The target is a STAS domain-containing protein: MTITPLHGHSRPHARATHSDRLSVSTRSWGPRSARHICIAVRGEVDTVNAKDFAVAVCEAADGHAVVEVDLQALGFLAVDGIAALHAINAQLLRHDVAWSVTPSRAVSRLLTLCDPEGVIPRADAPAEPSAAEPA

The starting binder is a nanobody, numbered sequentially along its chain: QVQLVESGGGLVQAGGSLRLSCAASGSYDRIALSGWYRQAPGKQRELVAAIKLRGTLIYADSVKGRFTISRDNAKNTVYLQMNSLKPGDTAVYYCNLMVRLGPYVRHYWGQGTQVTVSS

Predicted structure:
Amino acid sequence: MTITPLHGHSRPHARATHSDRLSVSTRSWGPRSARHICIAVRGEVDTVNAKDFAVAVCEAADGHAVVEVDLQALGFLAVDGIAALHAINAQLLRHDVAWSVTPSRAVSRLLTLCDPEGVIPRADAPAEPSAAEPA
Amino acid sequence: QVQLVESGGGLVQAGGSLRLSCAASGSYDRIALSGWYRQAPGKQRELVAAIKLRGTLIYADSVKGRFTISRDNAKNTVYLQMNSLKPGDTAVYYCNLMVRLGPYVRHYWGQGTQVTVSS
Repeated sequence: MTITPLHGHSRPHARATHSDRLSVSTRSWGPRSARHICIAVRGEVDTVNAKDFAVAVCEAADGHAVVEVDLQALGFLAVDGIAALHAINAQLLRHDVAWSVTPSRAVSRLLTLCDPEGVIPRADAPAEPSAAEPA
Repeated sequence: QVQLVESGGGLVQAGGSLRLSCAASGSYDRIALSGWYRQAPGKQRELVAAIKLRGTLIYADSVKGRFTISRDNAKNTVYLQMNSLKPGDTAVYYCNLMVRLGPYVRHYWGQGTQVTVSS
């Protein structure tokens, strides 16, 4: 995340090309017909890559029965990223996929502001780890 | 908030049957997934069977045709009928509910019930 003074600041330079490539990593487990996947996304989601973010998550989720999307390492999520989350939700619901998002603090605040009806399913942090819960 | 009470585990000979029950109490907006997981010693917990939000049933390949998941909404209870049991089905079985509470999704787990299948 680049630190930039934004209030009344003169026009920023060519930071428009700053869309870092998203990093998506996955861990799958369980039998083929009942697979779980955790889709961890790192980097930043902005106006330029929000569609790519949605496509990457949906492609990784394909063929899985339960999907966890881990956004704890996502340093920045623009409002377009909220629209991407709604697009993901619509796709996964269409295919009856059970899913949730683990947000960072910043993503959680944005969801509270931009998804006040709570359409995007947020995973709660586990209250207590119990033996054998997936990481 | 939500409590799960599991029952029905035990020791059974190969080829036998058991029926697990998971009664849920408490409050939540809706259930996104009701399911049974199992964990054998030294292995990761794995999904065995589930009922998804729209009623789609999931079964692990290793249990298809032998296990049947069902739900009684009036009793708020999820069942796992386990037929033709094999020693490889030996594990602690855990009930899980994935529920919506406002914007949040929470997993509630039972304490586990042991199923042991002798050869």

Structures and outcomes here are computed rather than measured, with each effect resting on how a structure prediction model rates the interface.

## Mutant 1: Y59G/R100F

The backbone of binder Tyr59, in CDR2, hydrogen-bonds to target Ser33. In CDR3, Arg100 bonds to the target's Gly118 backbone and lies against Pro121. What happens with Y59G/R100F?

The pair is expected to reduce affinity sharply, so the starting design remains the template. No reliable pose emerges. Glycine may loosen CDR2, and phenylalanine cannot make arginine's hydrogen bond, but their effects cannot be separated.

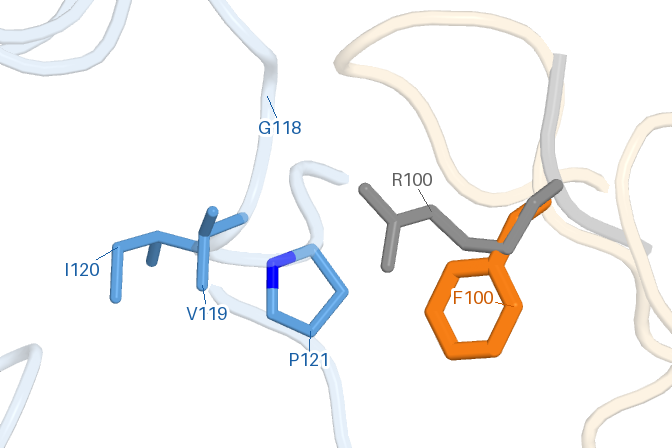
R100F is shown near target residues Gly118 to Pro121, with the old side chain gray, the new one orange and the target's residues blue. Here and below, any dashes link polar atoms that lie close in one sampled model; the description keeps to bonds found in a majority of the models.

## Mutant 2: M98F

Met98 in CDR3 rests against Ala98 and Trp99 on a target strand. How does M98F fare?

A large reduction in affinity is expected, and the binder cannot be placed with confidence. A rigid ring may not fit where flexible methionine does.

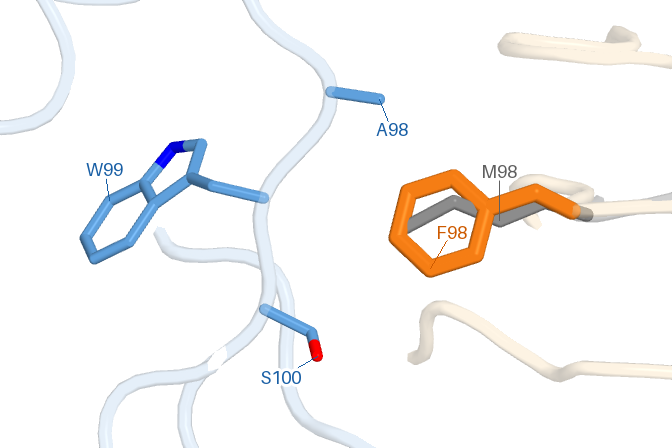
M98F is shown beside target Ala98, Trp99 and Ser100.

## Mutant 3: I58V

Ile58 in CDR2 touches target loop residues Ala34 and Ala65. What comes of shortening it by one carbon with I58V?

This edit is expected to enhance affinity greatly, and the mutant becomes the template. Valine keeps both contacts, while binder Lys52 gains a hydrogen bond to the target's Ala65 backbone. The smaller hydrophobic side chain may let CDR2 settle more snugly.

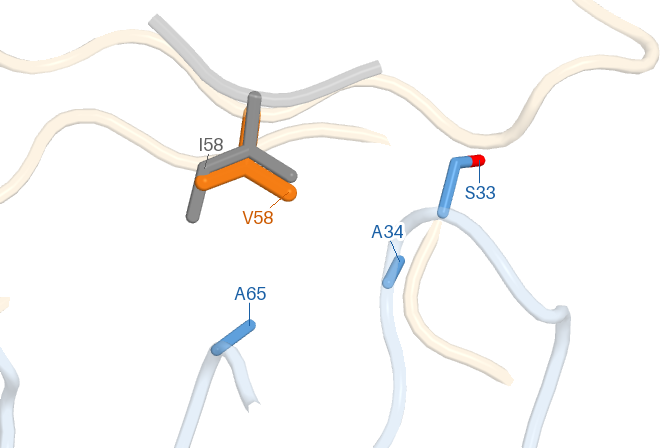
I58V appears with target Ser33, Ala34 and Ala65.

## Mutant 4: R54L

Arg54 in CDR2 touches target Leu93, in a helix, and Asp96, in a loop. Its side chain hydrogen-bonds to the Leu93 backbone, and its own backbone to Asp96. What does R54L do?

It is expected to reduce affinity and is set aside. Leucine keeps the Asp96 contacts but loses Leu93, and the pose shifts. Among other changes, binder Tyr37 leaves target His36, while binder Arg45 gains a salt bridge to target Glu133. Arginine's reach to the helix probably helps orient the binder.

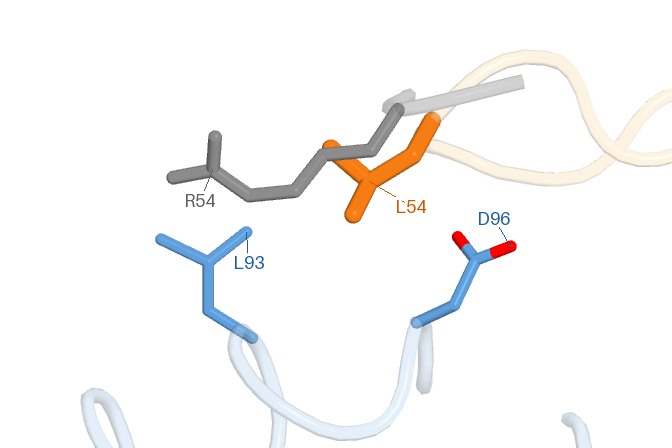
R54L is drawn with target Leu93 and Asp96.

## Mutant 5: R54I/V58T

Binder Arg54 spans target Leu93 and Asp96, while binder Val58 meets target Ala34 and Ala65. What follows from R54I/V58T?

Together they are expected to reduce affinity severely, and the template stands. Ile54 loses Leu93, Thr58 loses Ala65, and binder Lys52 also parts from Ala65. Polar threonine may suit the alanine patch poorly, though either edit could drive the loss.

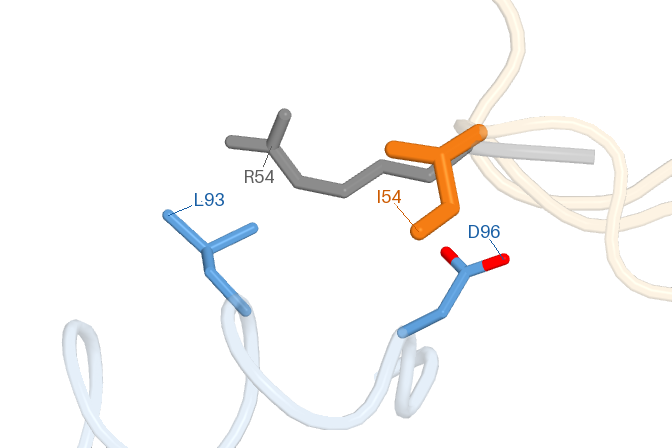
R54I is shown alongside target Leu93 and Asp96.

## Mutant 6: R100Y

Binder Arg100 hydrogen-bonds to the backbone of target Gly118 and leans on Pro121 in the same loop. What is the effect of R100Y?

Tyrosine is expected to reduce affinity greatly and is not kept. It still meets Pro121, but the Gly118 bond disappears, as does the bond from binder Lys52 to target Ala65. A backbone bond gained between binder Val105 and target Asp124 does not compensate. This target loop seems to prefer a flexible, positively charged hydrogen-bond donor to a ring.

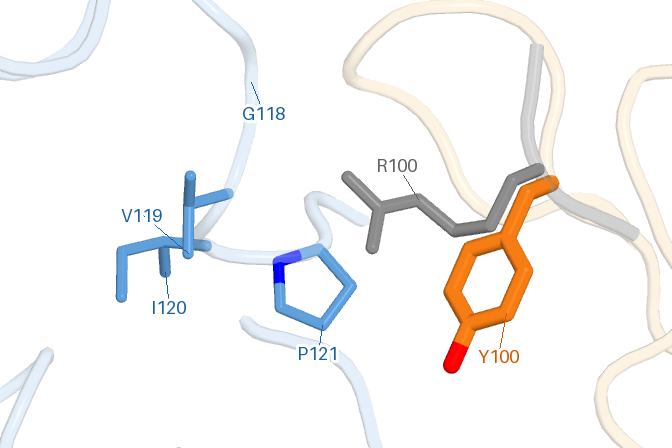
R100Y appears next to target Gly118, Val119, Ile120 and Pro121.

## Mutant 7: K52N

Lys52 in CDR2 lies against target Ala65 and Asp96 and bonds to the Ala65 backbone. How does K52N compare?

The edit is expected to reduce affinity steeply, leaving the template in place. With no trustworthy pose, the cause is uncertain. Short, polar asparagine may be unable to replace the packing of lysine's hydrocarbon stem.

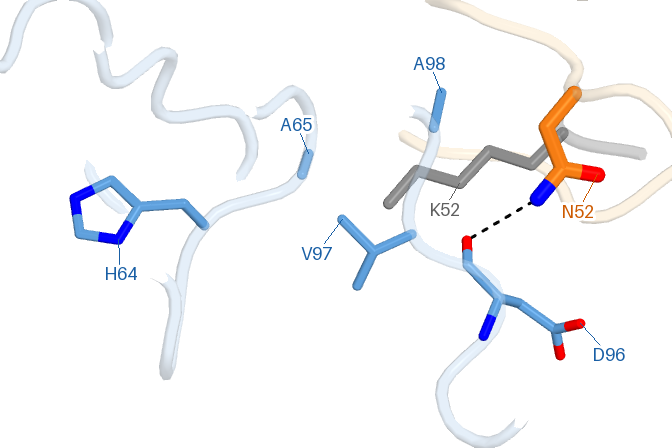
K52N is shown with target residues including Ala65 and Asp96.

## Mutant 8: T56V/Y59R

Thr56 in CDR2 sits against target Asp96, hydrogen-bonding through both side chain and backbone. Binder Tyr59 makes a backbone bond to target Ser33. What results from T56V/Y59R?

A large reduction in affinity is expected, so neither edit is kept. Arg59 preserves the Ser33 bond, but Val56 only grazes Asp96, and binder Lys52 loses target Ala65. Valine resembles threonine in shape, making the missing hydroxyl a plausible cause, though arginine may contribute.

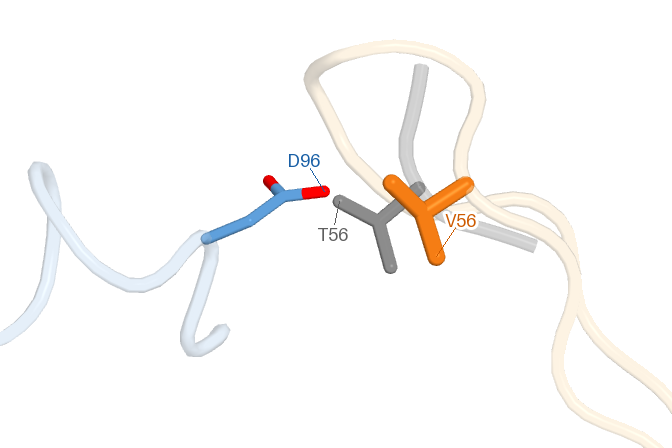
T56V is drawn beside target Asp96.

## Mutant 9: K52Y/L53N

Binder Lys52 contacts target Ala65 and Asp96, while its CDR2 neighbor Leu53 just brushes target Leu93 and Asp96. What does K52Y/L53N bring?

This combination is expected to reduce affinity drastically and is dropped. The prediction settles on no dependable pose. Tyrosine may be too bulky here, but its effect cannot be told apart from asparagine's.

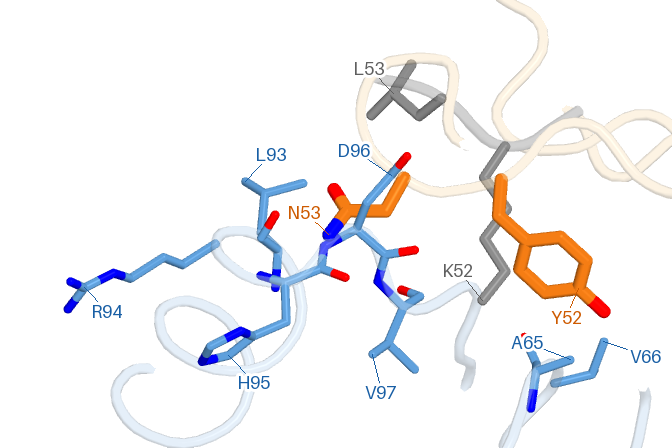
K52Y/L53N is laid onto the template's pose, near target residues including Ala65, Leu93 and Asp96.

## Mutant 10: T56A/Y59F

Binder Thr56 hydrogen-bonds to target Asp96, and the backbone of binder Tyr59 to target Ser33. How does the design respond to T56A/Y59F?

The edits are expected to reduce affinity, and the template is unchanged. Phe59 keeps the Ser33 bond, whereas Ala56 hardly reaches Asp96. Binder Lys52 loses target Ala65, although binder Val105 gains a backbone bond to target Asp124. As in mutant 8, threonine's lost hydroxyl is the suspect, but neither mutant isolates it.

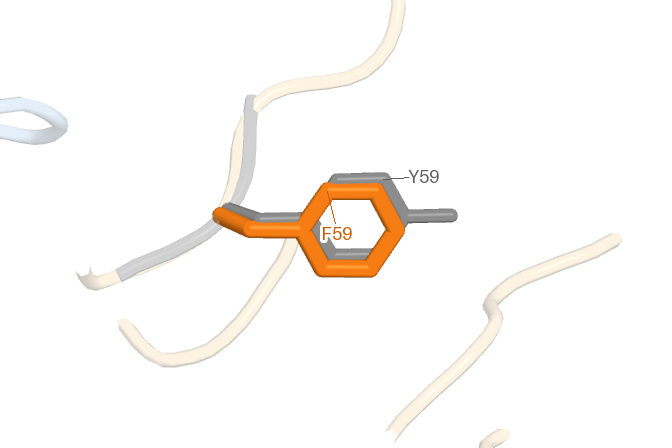
Y59F is shown with no target residue near enough to draw.

## Mutant 11: R54S

Binder Arg54 reaches the backbone of target Leu93 while also contacting target Asp96. What happens with R54S?

Serine is expected to reduce affinity sharply, so arginine stays. Ser54 hydrogen-bonds to Asp96 but loses Leu93. Binder Thr56 also loses its backbone bond to Asp96, and binder Lys52 its hold on target Ala65. Leucine, isoleucine and serine all miss the helix, suggesting that arginine's length and polar tip matter.

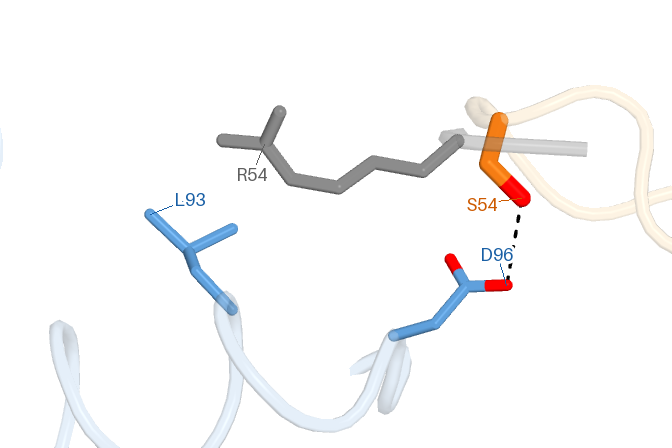
R54S appears with target Leu93 and Asp96.

## Mutant 12: A32L/K52L

Ala32 in CDR1 makes only faint contact with target Ala98. Binder Lys52 touches target Ala65 and Asp96 and bonds to the Ala65 backbone. What does A32L/K52L do?

The pair is expected to enhance affinity, and both edits enter the template. Leu32 still only skims Ala98. Leu52 rests against Asp96 but gives up Ala65, and binder Arg100 gains a hydrogen bond to the target's Val119 backbone. Lysine's charge and bond are thus dispensable in this setting. Aliphatic packing may be what position 52 needs, although neither leucine can be credited alone.

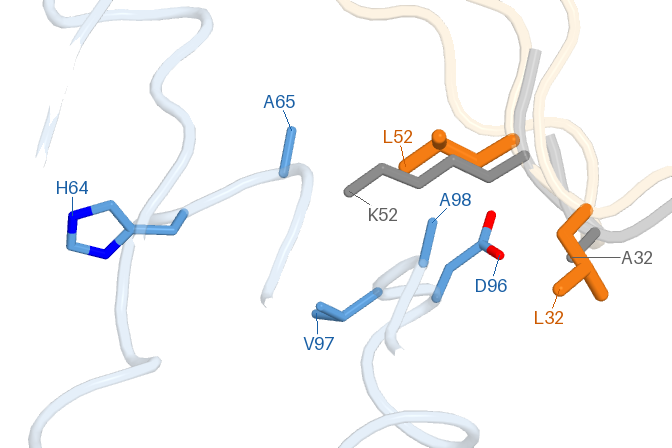
A32L/K52L is shown with target residues including Ala65, Asp96 and Ala98.

## Mutant 13: L53S

In this template, the backbone of binder Leu53 hydrogen-bonds to target Asp96. How does L53S fare?

Affinity is expected to stay about the same, and the template is retained. Serine keeps the backbone bond and adds a side-chain bond to Asp96. That gain may merely repay the cost of taking water away from the polar groups.

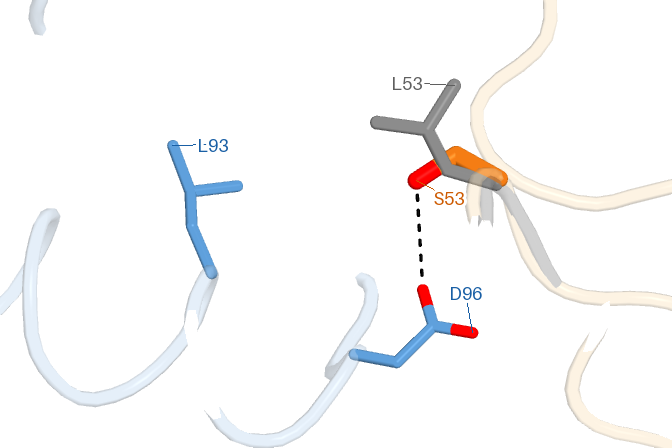
L53S is drawn near target Leu93 and Asp96.

## Mutant 14: R106L

Arg106 in CDR3 lies against target Asp124 and forms a salt bridge with it. What follows from R106L?

The edit is expected to leave affinity essentially unchanged and is not adopted. Leucine scarcely contacts Asp124, and the bridge is gone. It probably contributes little, as is common for charge pairs exposed to water.

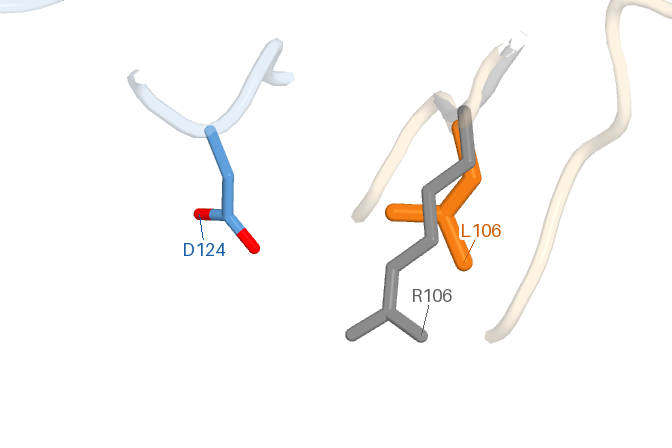
R106L appears beside target Asp124.

## Mutant 15: P103D/V105I

Pro103 and Val105 in CDR3 both form backbone-to-backbone hydrogen bonds with target Arg122. Pro103 also touches target Gly118, and Val105 meets target Ser100 and Pro121. What is the effect of P103D/V105I?

These edits are expected to reduce affinity greatly and are discarded. No pose is certain enough to reveal contacts. Losing proline's rigidity, adding a charge or crowding position 105 could each disturb the backbone pairing.

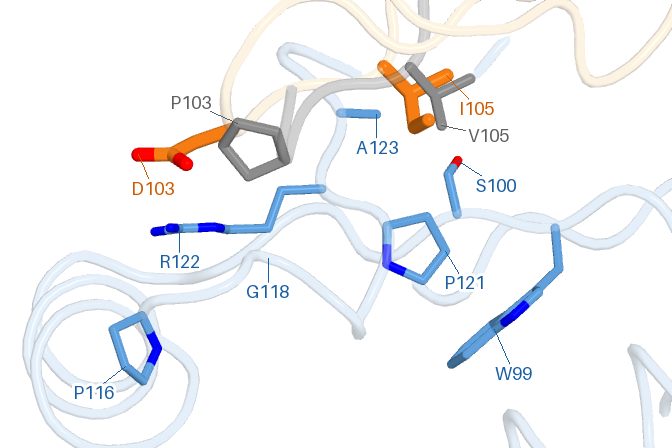
P103D/V105I is shown with target residues including Ser100, Gly118, Pro121 and Arg122.

## Mutant 16: L53S/V105A

Binder Leu53 bonds through its backbone to target Asp96. Binder Val105 touches target Ser100 and Pro121 and pairs with the target's Arg122 backbone. What results from L53S/V105A?

The combination is expected to enhance affinity and becomes the template. Ser53 again adds a bond to Asp96. Ala105 keeps the Arg122 pairing but sheds valine's packing, and binder Met98 loses target Ala98. Since L53S alone is neutral, V105A appears to make the difference, at least alongside serine. The lost contacts do not explain the gain, though a smaller side chain might ease the backbone pairing.

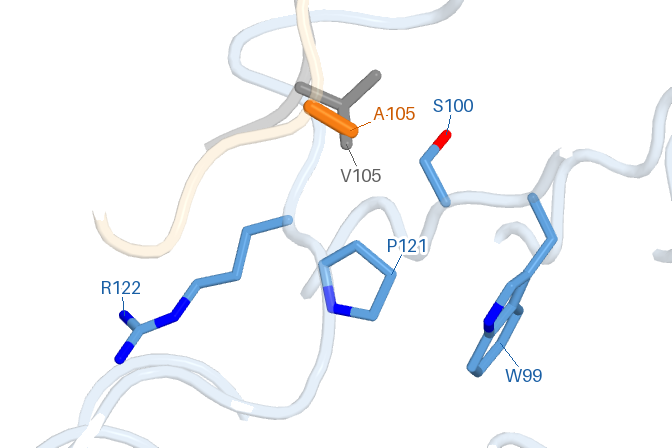
V105A is drawn with target Trp99, Ser100, Pro121 and Arg122.

## Mutant 17: P103W/A105E

Binder Pro103 and Ala105 both meet target Arg122 backbone to backbone. How does P103W/A105E compare?

A steep reduction in affinity is expected, so the template holds. The binder's placement is too uncertain to interpret. Bulky tryptophan could reshape CDR3, or glutamate could force a charge into a tight space.

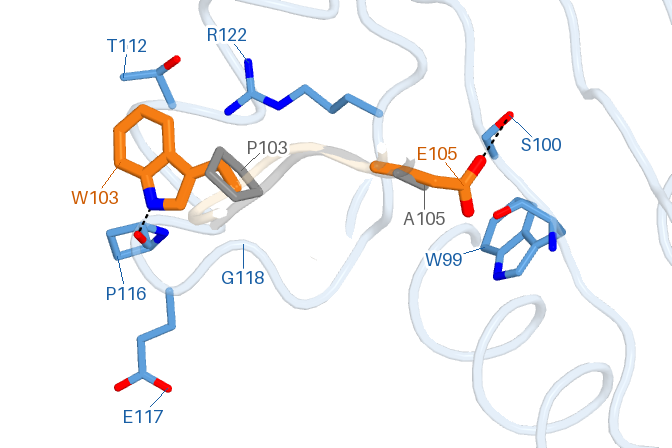
P103W/A105E appears with target residues including Trp99, Ser100, Gly118 and Arg122.

## What this target wants

The best design overall is mutant 16, which carries A32L/K52L/L53S/I58V/V105A. Its interface is predicted with confidence, and its edits together are expected to enhance affinity greatly over the start.

Its sequence is: QVQLVESGGGLVQAGGSLRLSCAASGSYDRILLSGWYRQAPGKQRELVAAILSRGTLVYADSVKGRFTISRDNAKNTVYLQMNSLKPGDTAVYYCNLMVRLGPYARHYWGQGTQVTVSS

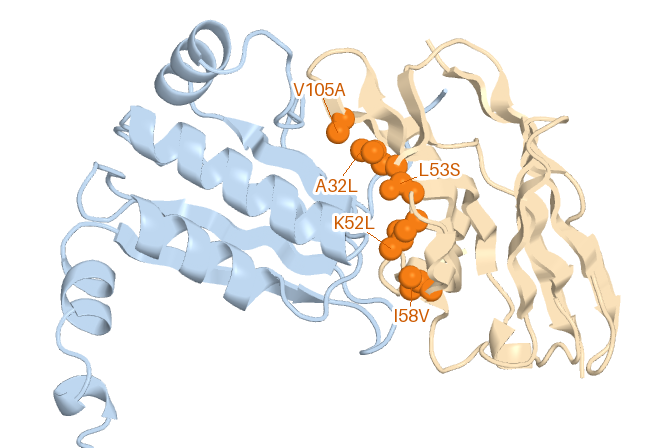
The whole final complex is shown with the target pale blue, the binder pale orange and the side chains that differ from the start as orange spheres.

The predictions favor a CDR2 that surrounds target Asp96, with backbone hydrogen bonds from binder positions 53 to 56 and a hydroxyl from Thr56. They prefer arginine at 54, although its contact with target Leu93 is absent from the final model, and compact, hydrophobic valine at 58 against target Ala34 and Ala65. Binder position 52 seems to suit aliphatic character, with leucine favored in company with Leu32. Position 53 accepts leucine or serine.

In CDR3, the predictions favor flexible Met98 against target Trp99, and Arg100 bonding to the backbone of target Gly118 and Val119. Binder Pro103 and a small residue at 105 pair with the backbone of target Arg122, while the salt bridge from binder Arg106 appears optional. Framework residues Tyr37, Leu47 and Asp61 meet the target's Ser33 to His36 stretch, but no mutant tests them.

The predictions argue against aromatic rings at binder positions 98 and 100, asparagine at 52 and shorter side chains at 54. More tentatively, since these edits come only in pairs, they also disfavor removing the hydroxyl at 56, replacing proline at 103, and adding bulk or charge at 105.